Side-chain replacements in a nanobody against a bacterial immunoglobulin-like domain

The target is a bacterial spore germination immunoglobulin-like domain-containing protein from Alphaproteobacteria.

Target sequence: MRIALISLALAVGACTQDAPTAPSAEESATGPTIVIATPSPGARVTSPLRVEGVAPGDWFFEAVFPAELRSENGDVIAEAPAQAQREWMTEAPVPYVAELQFTVTEATPATLVLQEDMPGDQASPREISIPVVLVPGG

Starting nanobody, numbered sequentially along the chain and not by an antibody scheme: QVQLVESGGGLVQAGGSLRLSCAASGSIDDFLLMGWYRQAPGKQRELVAAIIRAGFIIYADSVKGRFTLSRDNAKNTVYLQMNSLKPEDTAVYYCNVLADGDYWGQGTQVTVSS

Modelled complex:
């Protein structure tokens, strides 16, 4: 009896061509995305960790947005402002720098998380995260 | 102190091309950012294209696909190849370096006629 159901296996999921550049598809209203140019995902990093990249101007409030290092459990290991390096009230991408200080005694997996600084608006803040490995300074 | 030597610019018909060049004293590895901004009459100066120290290249949306920034590290020089120029690209183009301070070239006029 219930054979027909399987037919739906729906293999549906099929759909994911590589898609999408769809990004460009929604481009207009959303503005550019944030980029972490350094460190690379998975990098082994020492303190201080210097984070460099570019972000849309609307990620900043008072020229900063938060950057954090989080443990595998989600606890905050370190935090610092990512500071705009140019005039940030602009539609163009804005370079930022953050420096995160931390102390570890052995190689420690962590997540670098950048989050837009958006007080009082409705939607949840946009964020980007990459994995890193914190290593003791030398 | 960073010294900038710009070259390029001029008058070109729409659809044409120009190449801007900017050489800087010092080491490009020490610059947080190097590239080009432009200012049209009555408008604020805006980013055109720049490379940050980590190697990422930023383009304004209005020039993506038409302009290409490149760099020659041995010469501390960036080049802006501007193709498919449009009248709205008319502006004074400024070389910029952000390092221990913010350094600007004297600017070069680019004029795109219909």
């Amino acid at each position: 009896m219930r054979i027909a159901l399987i037919s739906l296996a729906l293999a549906v999921g099929a759909c994911t061509q590589d898609a999408p550049t769809a990004p460009s598809a929604e481009e207009s209203a959303t503005g550019p995305t944030i980029v972490i140019a350094t460190p690379s995902p998975g990098a082994r990093v020492t303190s201080p960790l210097r984070v460099e990249g570019v972000a849309p101007g609307d990620w900043f409030f008072e020229a900063v947005f938060p950057a954090e290092l989080r443990s595998e459990n989600g606890d905050v290991i370190a935090e610092a402002p990512a500071q705009a390096q140019r005039e940030w009230m602009t539609e163009a991408p804005v370079p930022y720098v953050a420096e995160l200080q931390f102390t570890v005694t052995e190689a420690t997996p962590a997540t670098l998380v950048l989050q837009e600084d958006m007080p009082g608006d409705q939607a949840s803040p946009r964020e980007i995260s990459i994995p890193v490995v914190l290593v003791p300074g030398g | 102190q960073v010294q900038l030597v710009e070259s390029g610019g001029g008058l070109v018909q729409a659809g044409g091309s120009l190449r801007l060049s900017c050489a800087a004293s010092g080491s490009i590895d020490d610059f947080l950012l190097m590239g080009w901004y432009r200012q049209a009459p009555g408008k604020q100066r805006e980013l055109v294209a720049a490379i940050i120290r980590a190697g990422f290249i930023i383009y304004a949306d209005s020039v993506k696909g038409r302009f290409t920034l490149s760099r020659d590290n041995a010469k501390n020089t960036v080049y802006l190849q501007m193709n498919s120029l449009k009248p709205e690209d008319t502006a004074v183009y400024y070389c910029n370096v952000l390092a221990d301070g913010d350094y600007w070239g004297q600017g070069t006029q680019v004029t795109v006629s219909s």

All structures and binding outcomes here are computed predictions, and none has been measured.

The first mutant changes A to R at position 99, in the nanobody's CDR3, where the alanine has no lasting contact with the target. It comes out ahead in the prediction. The arginine finds no steady partner either, so the contacts do not explain the gain. R99 is kept, and this design becomes the baseline.

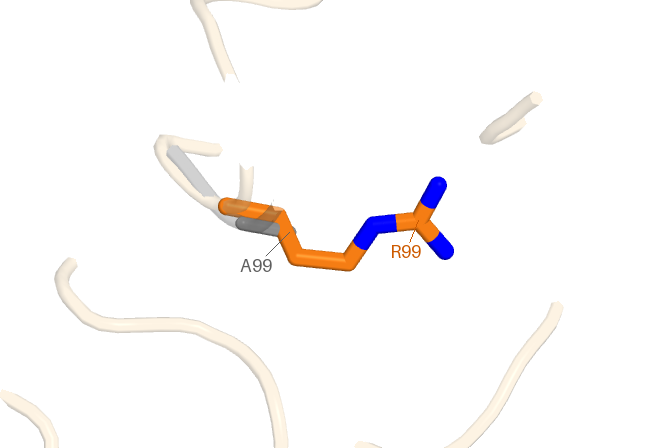
A to R at position 99, with no target residue near enough to draw; close-ups show the old side chain in gray, the new one in orange and target residues in blue. Throughout, dashed lines are the polar contacts of just the one model drawn; only those that persist from model to model count as bonds in the text.

In CDR2, the nanobody's F56 rests against the target's V35 and V54. A mutant with F to I at position 56 is predicted to bind worse than the baseline. The isoleucine only grazes V35, and the nanobody settles differently, picking up contacts elsewhere while its I52 leaves the target's G53 and its A54 leaves T38. The shorter, branched side chain probably cannot span the nonpolar surface that the ring covers. F56 stays.

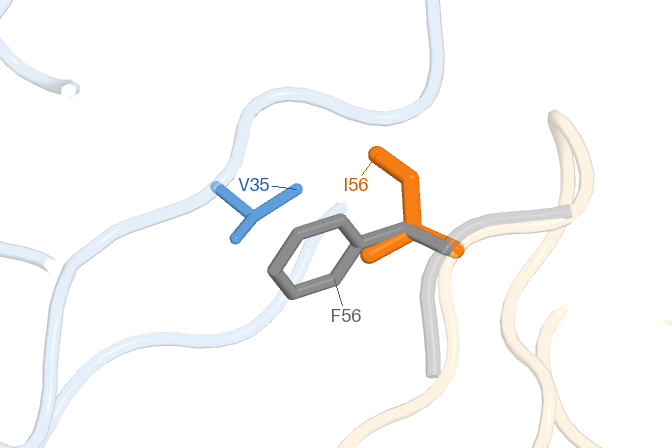
F to I at position 56 beside target V35, with the old binder laid onto the new pose.

The next mutant combines L to W at position 33, G to D at position 55 and F to I at position 56. In the baseline, L33 of CDR1 lightly brushes the target's R86 and P95, G55 has no steady partner, and F56 covers the two target valines. The modelled interaction gets weaker. W33 lies against the target's V54 and P95, D55 finds nothing to hold, and I56 reaches only V35. The nanobody moves, and its framework residue Y37 loses a hydrogen bond to the target's R86. Since I56 is unfavorable alone, it may account for part of the decline, but the other replacements cannot be judged here. None is kept.

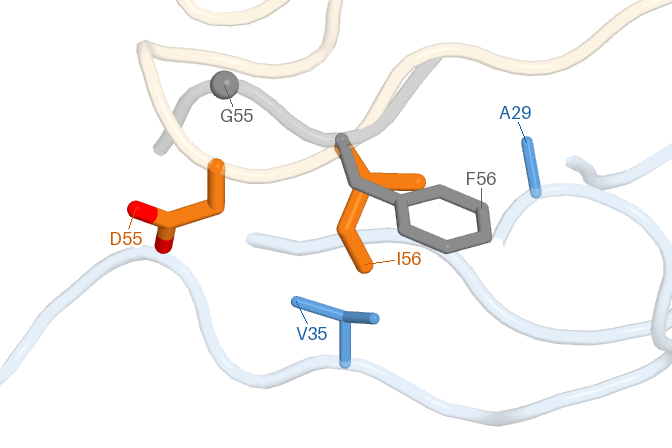
F to I at position 56 and G to D at position 55 with target A29 and V35, the old binder laid onto the new pose.

Another mutant carries L to V at position 33, R to N at position 53 and L to K at position 98. The nanobody's L33 is only lightly engaged, but its R53 forms a salt bridge with the target's E52, close to the like-charged R50, and its L98 leans on the target's Q85 and R86. This design is inferior to the baseline by the score. It docks in a different way, with V33 at the target's A37, K98 at V35, and N53 skimming V54, R86, P93 and P95. Losing the salt bridge and bringing a positive charge toward R86 could each disfavor the original arrangement. The baseline stands.

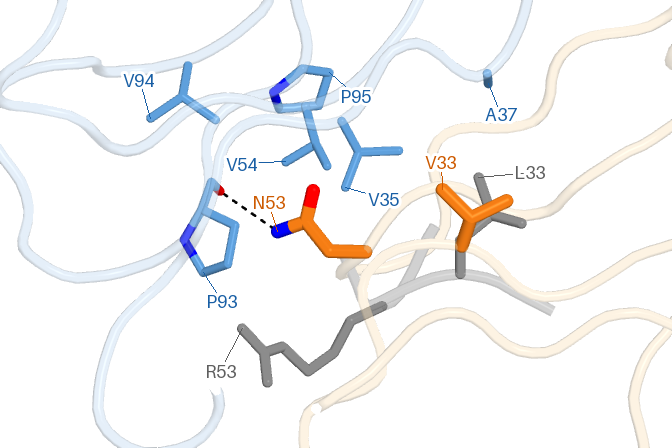
R to N at position 53 and L to V at position 33 among target V35, A37, V54, P93 and P95, with the old binder laid onto the new pose.

The nanobody's A54 sits against the target's A37 and T38, and its backbone makes a hydrogen bond to the target's E52. With A to E at position 54, the mutant falls far behind in the prediction. The glutamate keeps only a faint contact with A37 and the backbone bond is gone. Nearby, the nanobody's I52 and F56 lose hold of the target's G53 and V54, respectively. A long, acidic side chain seems ill suited to a close-fitting site beside another acid. The alanine is retained.

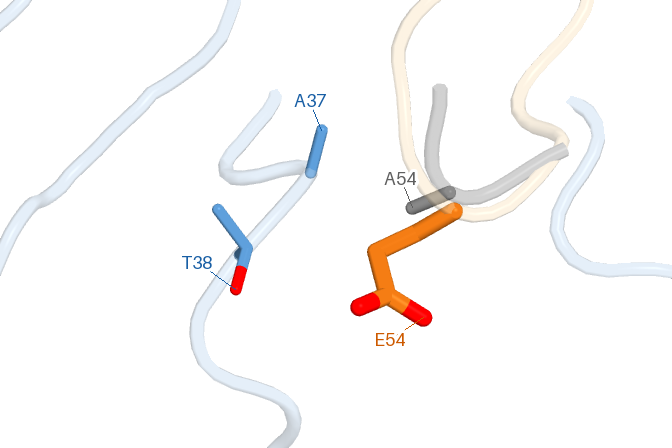
A to E at position 54 near target A37 and T38, with the old binder laid onto the new pose.

Next come I to Y at position 58, L to F at position 98 and D to N at position 102. The original I58 contacts the target's V54 and P93, L98 lies along Q85 and R86, and D102 forms a salt bridge with R86. The mutant is predicted to bind much worse than the baseline. In a new docking arrangement, Y58 meets the target's A92 and P93, F98 meets Q85 and P95, and N102 makes hydrogen bonds to R86 and the backbone of Q85. A neutral amide may be a poor substitute for the charge pair, or the larger rings may not fit the original arrangement. All three replacements are dropped.

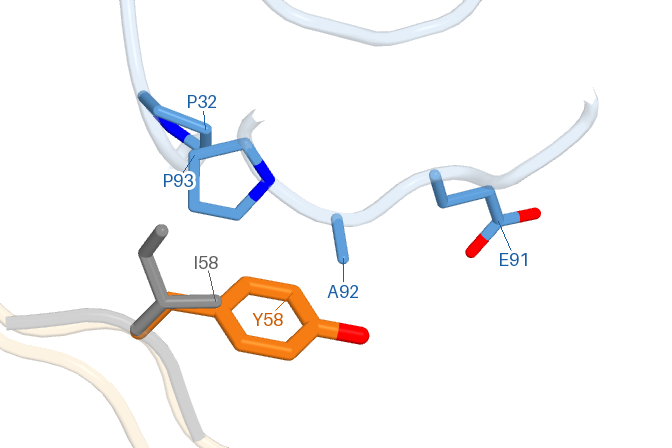
I to Y at position 58 with target P32, E91, A92 and P93, the old binder laid onto the new pose.

The following mutant has L to W at position 33 alone, replacing the leucine that brushes the target's R86 and P95. It comes out about level with the baseline in the prediction. The tryptophan makes fuller contact with the target's V54, R86 and P95, and a shift of the nanobody brings its L32 against E52, Q85 and P95. There is evidently room for a large ring in the model, though added contact does not by itself bring a gain. The baseline keeps L33.

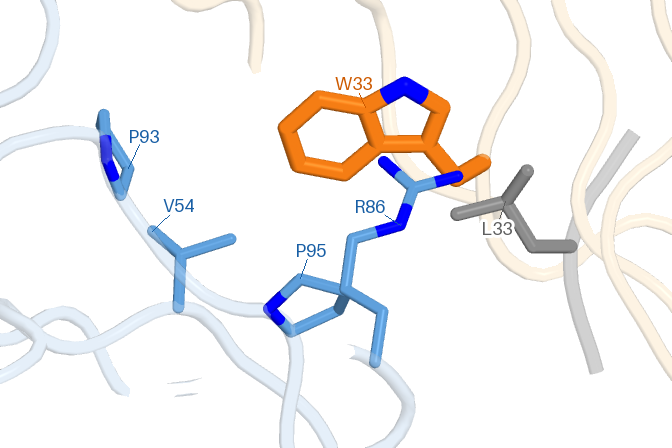
L to W at position 33 among target V54, R86, P93 and P95.

A further mutant makes the replacements L to Y at position 32, I to E at position 52 and A to L at position 54. Beforehand, the nanobody's L32 just reaches the target's Q85 and V97, its I52 lies over G53 and V54, and its A54 fits against A37 and T38. The modelled interaction becomes far weaker. No reliable placement emerges, so new contacts cannot be read. Putting a charge on a nonpolar patch and crowding the alanine's site are both plausible causes, and the tyrosine's part is unknown. The baseline is unchanged.

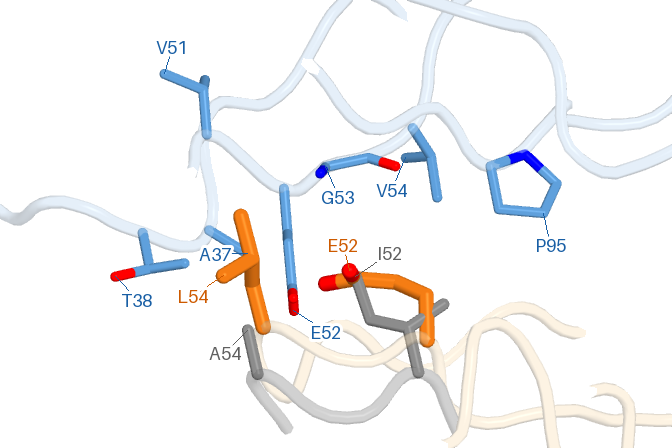
I to E at position 52 and A to L at position 54 near target A37, T38, E52, G53 and V54, with the mutant laid onto the earlier design's pose.

Now A to E at position 54 is joined by F to L at position 56 and D to E at position 102. These replace the alanine beside the target's A37 and T38, the ring over V35 and V54, and the aspartate paired with R86. By the score, the mutant is greatly inferior, and the model cannot place it with confidence. E54 is very unfavorable on its own and could be explanation enough, so little is learned about the two more conservative replacements. None is carried forward.

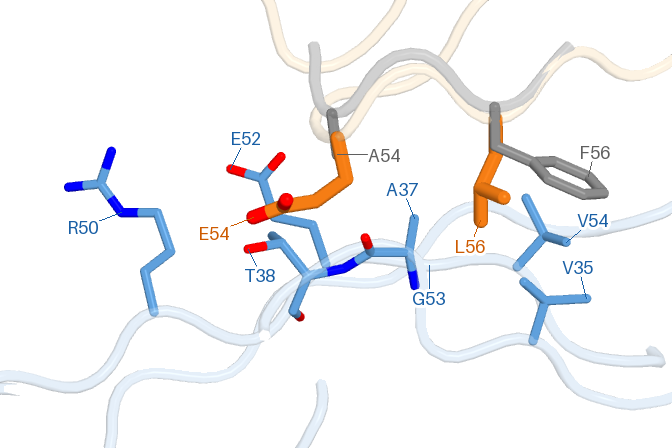
F to L at position 56 and A to E at position 54 near target V35, A37, T38, E52 and V54, with the mutant laid onto the earlier design's pose.

Consider next L to F at position 33, R to Q at position 53 and L to M at position 98. The old L33 and L98 both lie near the target's R86, while R53 pairs with the target's E52. Predicted binding is much worse than for the baseline, and the docking is too uncertain to interpret. The replacements at positions 33 and 98 remain nonpolar, which makes the lost charge at position 53 a reasonable suspect, though it is not isolated here. The mutant is set aside.

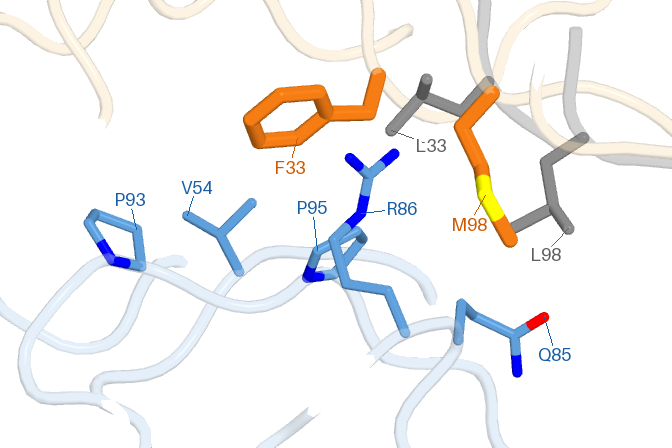
L to M at position 98 and L to F at position 33 with target V54, Q85, R86, P93 and P95.

Another combination is R to H at position 53, I to L at position 58 and L to D at position 98. It alters the salt bridge to the target's E52, the contact with V54 and P93, and the contact with Q85 and R86. This mutant lands far behind in the prediction, with no dependable model of the complex. Histidine is shorter than arginine and mostly uncharged, and aspartate lacks leucine's nonpolar surface, so either could contribute. The baseline remains the design with R99 alone.

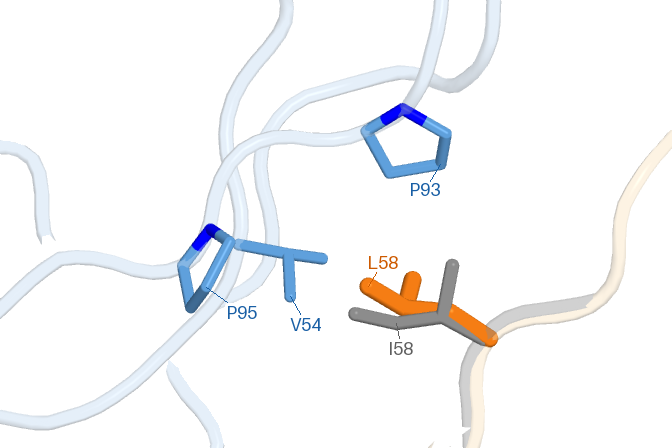
I to L at position 58 near target V54, P93 and P95, with the mutant laid onto the earlier design's pose.

The next mutant has L to M at position 32, L to W at position 33 and I to L at position 58. The old L32 makes glancing contact with the target's Q85 and V97, L33 does the same with R86 and P95, and I58 rests on V54 and P93. The modelled interaction gets stronger. With the nanobody somewhat repositioned, M32 stretches across the target's E52, Q85, P95 and V97, and W33 lies against R86 and P95. L58 keeps the isoleucine's partners and also reaches the target's I6. Fuller nonpolar coverage, with the charge pairs preserved, probably underlies the gain. W33 alone makes no clear difference, so M32, L58 or the combination may be responsible. All three join R99 in the new baseline.

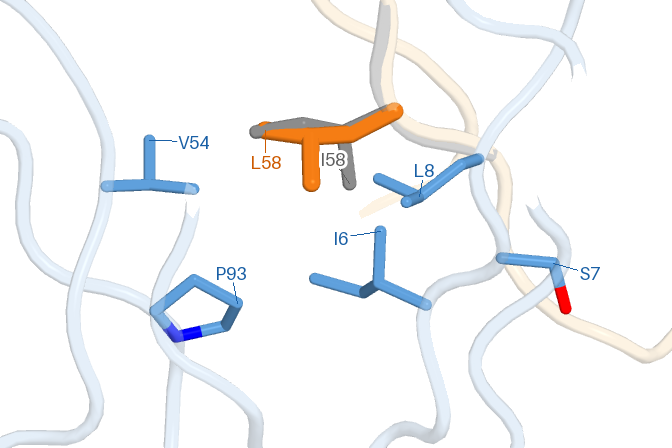
I to L at position 58 among target I6, S7, L8, V54 and P93, with the old binder laid onto the new pose.

In this baseline, the nanobody's R53 still forms its salt bridge with the target's E52, close to R50. A mutant with R to K at position 53 is predicted to bind far worse. The nanobody shifts, and the lysine makes only marginal contact with E52. Positive charge alone appears insufficient, perhaps because the pairing needs arginine's longer reach and its flat guanidinium group, which can donate several hydrogen bonds. R53 stays.

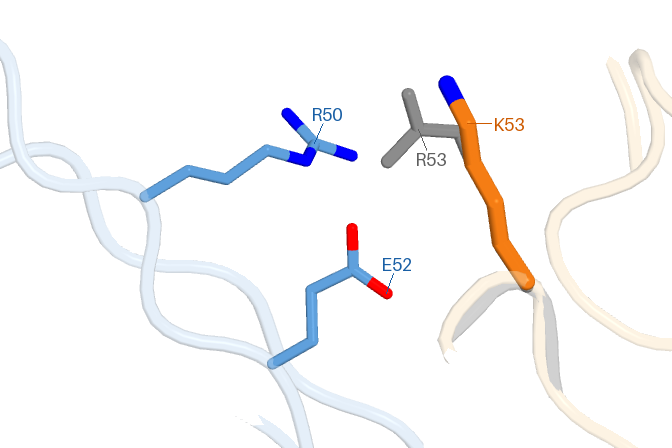
R to K at position 53 beside target R50 and E52.

With R to N at position 53, a short amide replaces the arginine that pairs with the target's E52. The result is far inferior to the baseline by the score. N53 scarcely reaches E52, and as the nanobody moves, its M32 leaves the target's P95 while its F56 picks up E27. Any relief from repulsion by the target's R50 seems too small to pay for the salt bridge. The replacement is not kept.

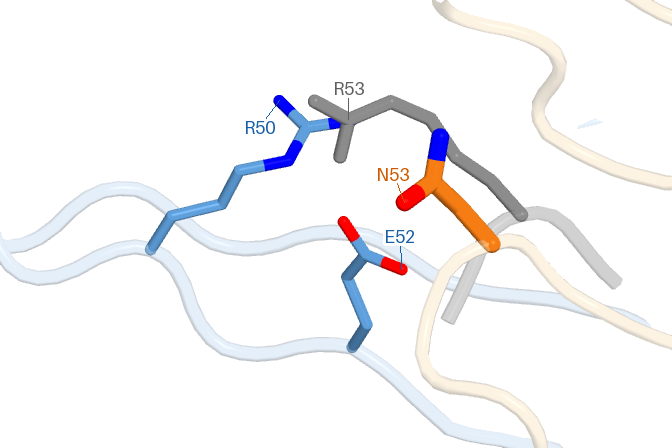
R to N at position 53 beside target R50 and E52.

R to Q at position 53 puts a longer amide in place of the same salt-bridging arginine. This mutant comes out far behind the baseline in the prediction. Q53 makes a hydrogen bond to the target's R50, but the pairing with E52 is lost, and the displaced nanobody again loses the contact between its M32 and the target's P95. As with lysine and asparagine, the likely cause is the missing salt bridge, which a neutral hydrogen bond does not replace. The baseline keeps its arginine.

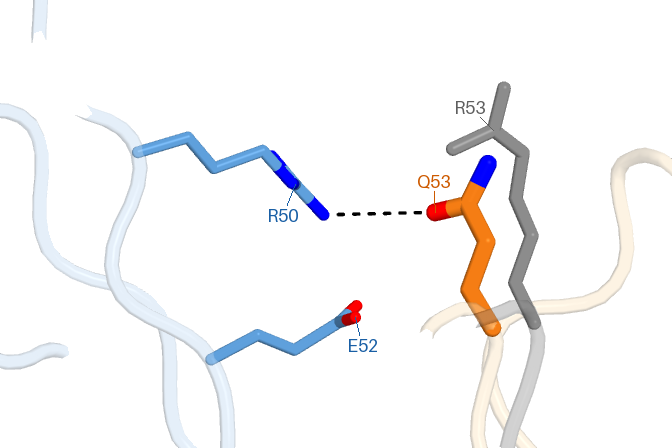
R to Q at position 53 beside target R50 and E52, with the old binder laid onto the new pose.

The best design overall therefore carries L to M at position 32, L to W at position 33, I to L at position 58 and A to R at position 99. It is predicted to bind far better than the starting nanobody, although confidence in its modelled interface is only moderate.

Final sequence: QVQLVESGGGLVQAGGSLRLSCAASGSIDDFMWMGWYRQAPGKQRELVAAIIRAGFILYADSVKGRFTLSRDNAKNTVYLQMNSLKPEDTAVYYCNVLRDGDYWGQGTQVTVSS

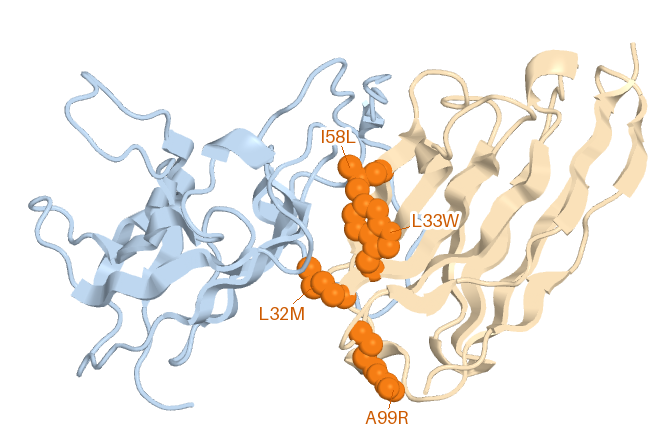
The whole final complex, with the target in pale blue, the binder in pale orange and side chains that differ from the start as orange spheres.

Against this target, the predictions favor a binder that joins specific charge pairs to broad nonpolar contact. The clearest preference is for arginine at binder position 53, facing the target's E52. The target's R86 is met by a salt bridge from the binder's D102, a hydrogen bond from N96 and the nonpolar side chain of L98, although none of these is tested alone.

In CDR2, the predictions favor a small residue at position 54, whose backbone bonds to the target's E52, and phenylalanine at position 56, which in the final design covers the target's L8, V35, A37 and V54. The binder's I52 and L58 extend this nonpolar surface to the target's G53, I6 and P93. In CDR1, methionine at position 32 and tryptophan at position 33 gather around the target's P95 and are favored as a set with L58. Arginine at position 99 helps for reasons the contacts do not show. The replacements to avoid, by these predictions, are lysine or an amide at position 53, glutamate at position 54 and isoleucine at position 56.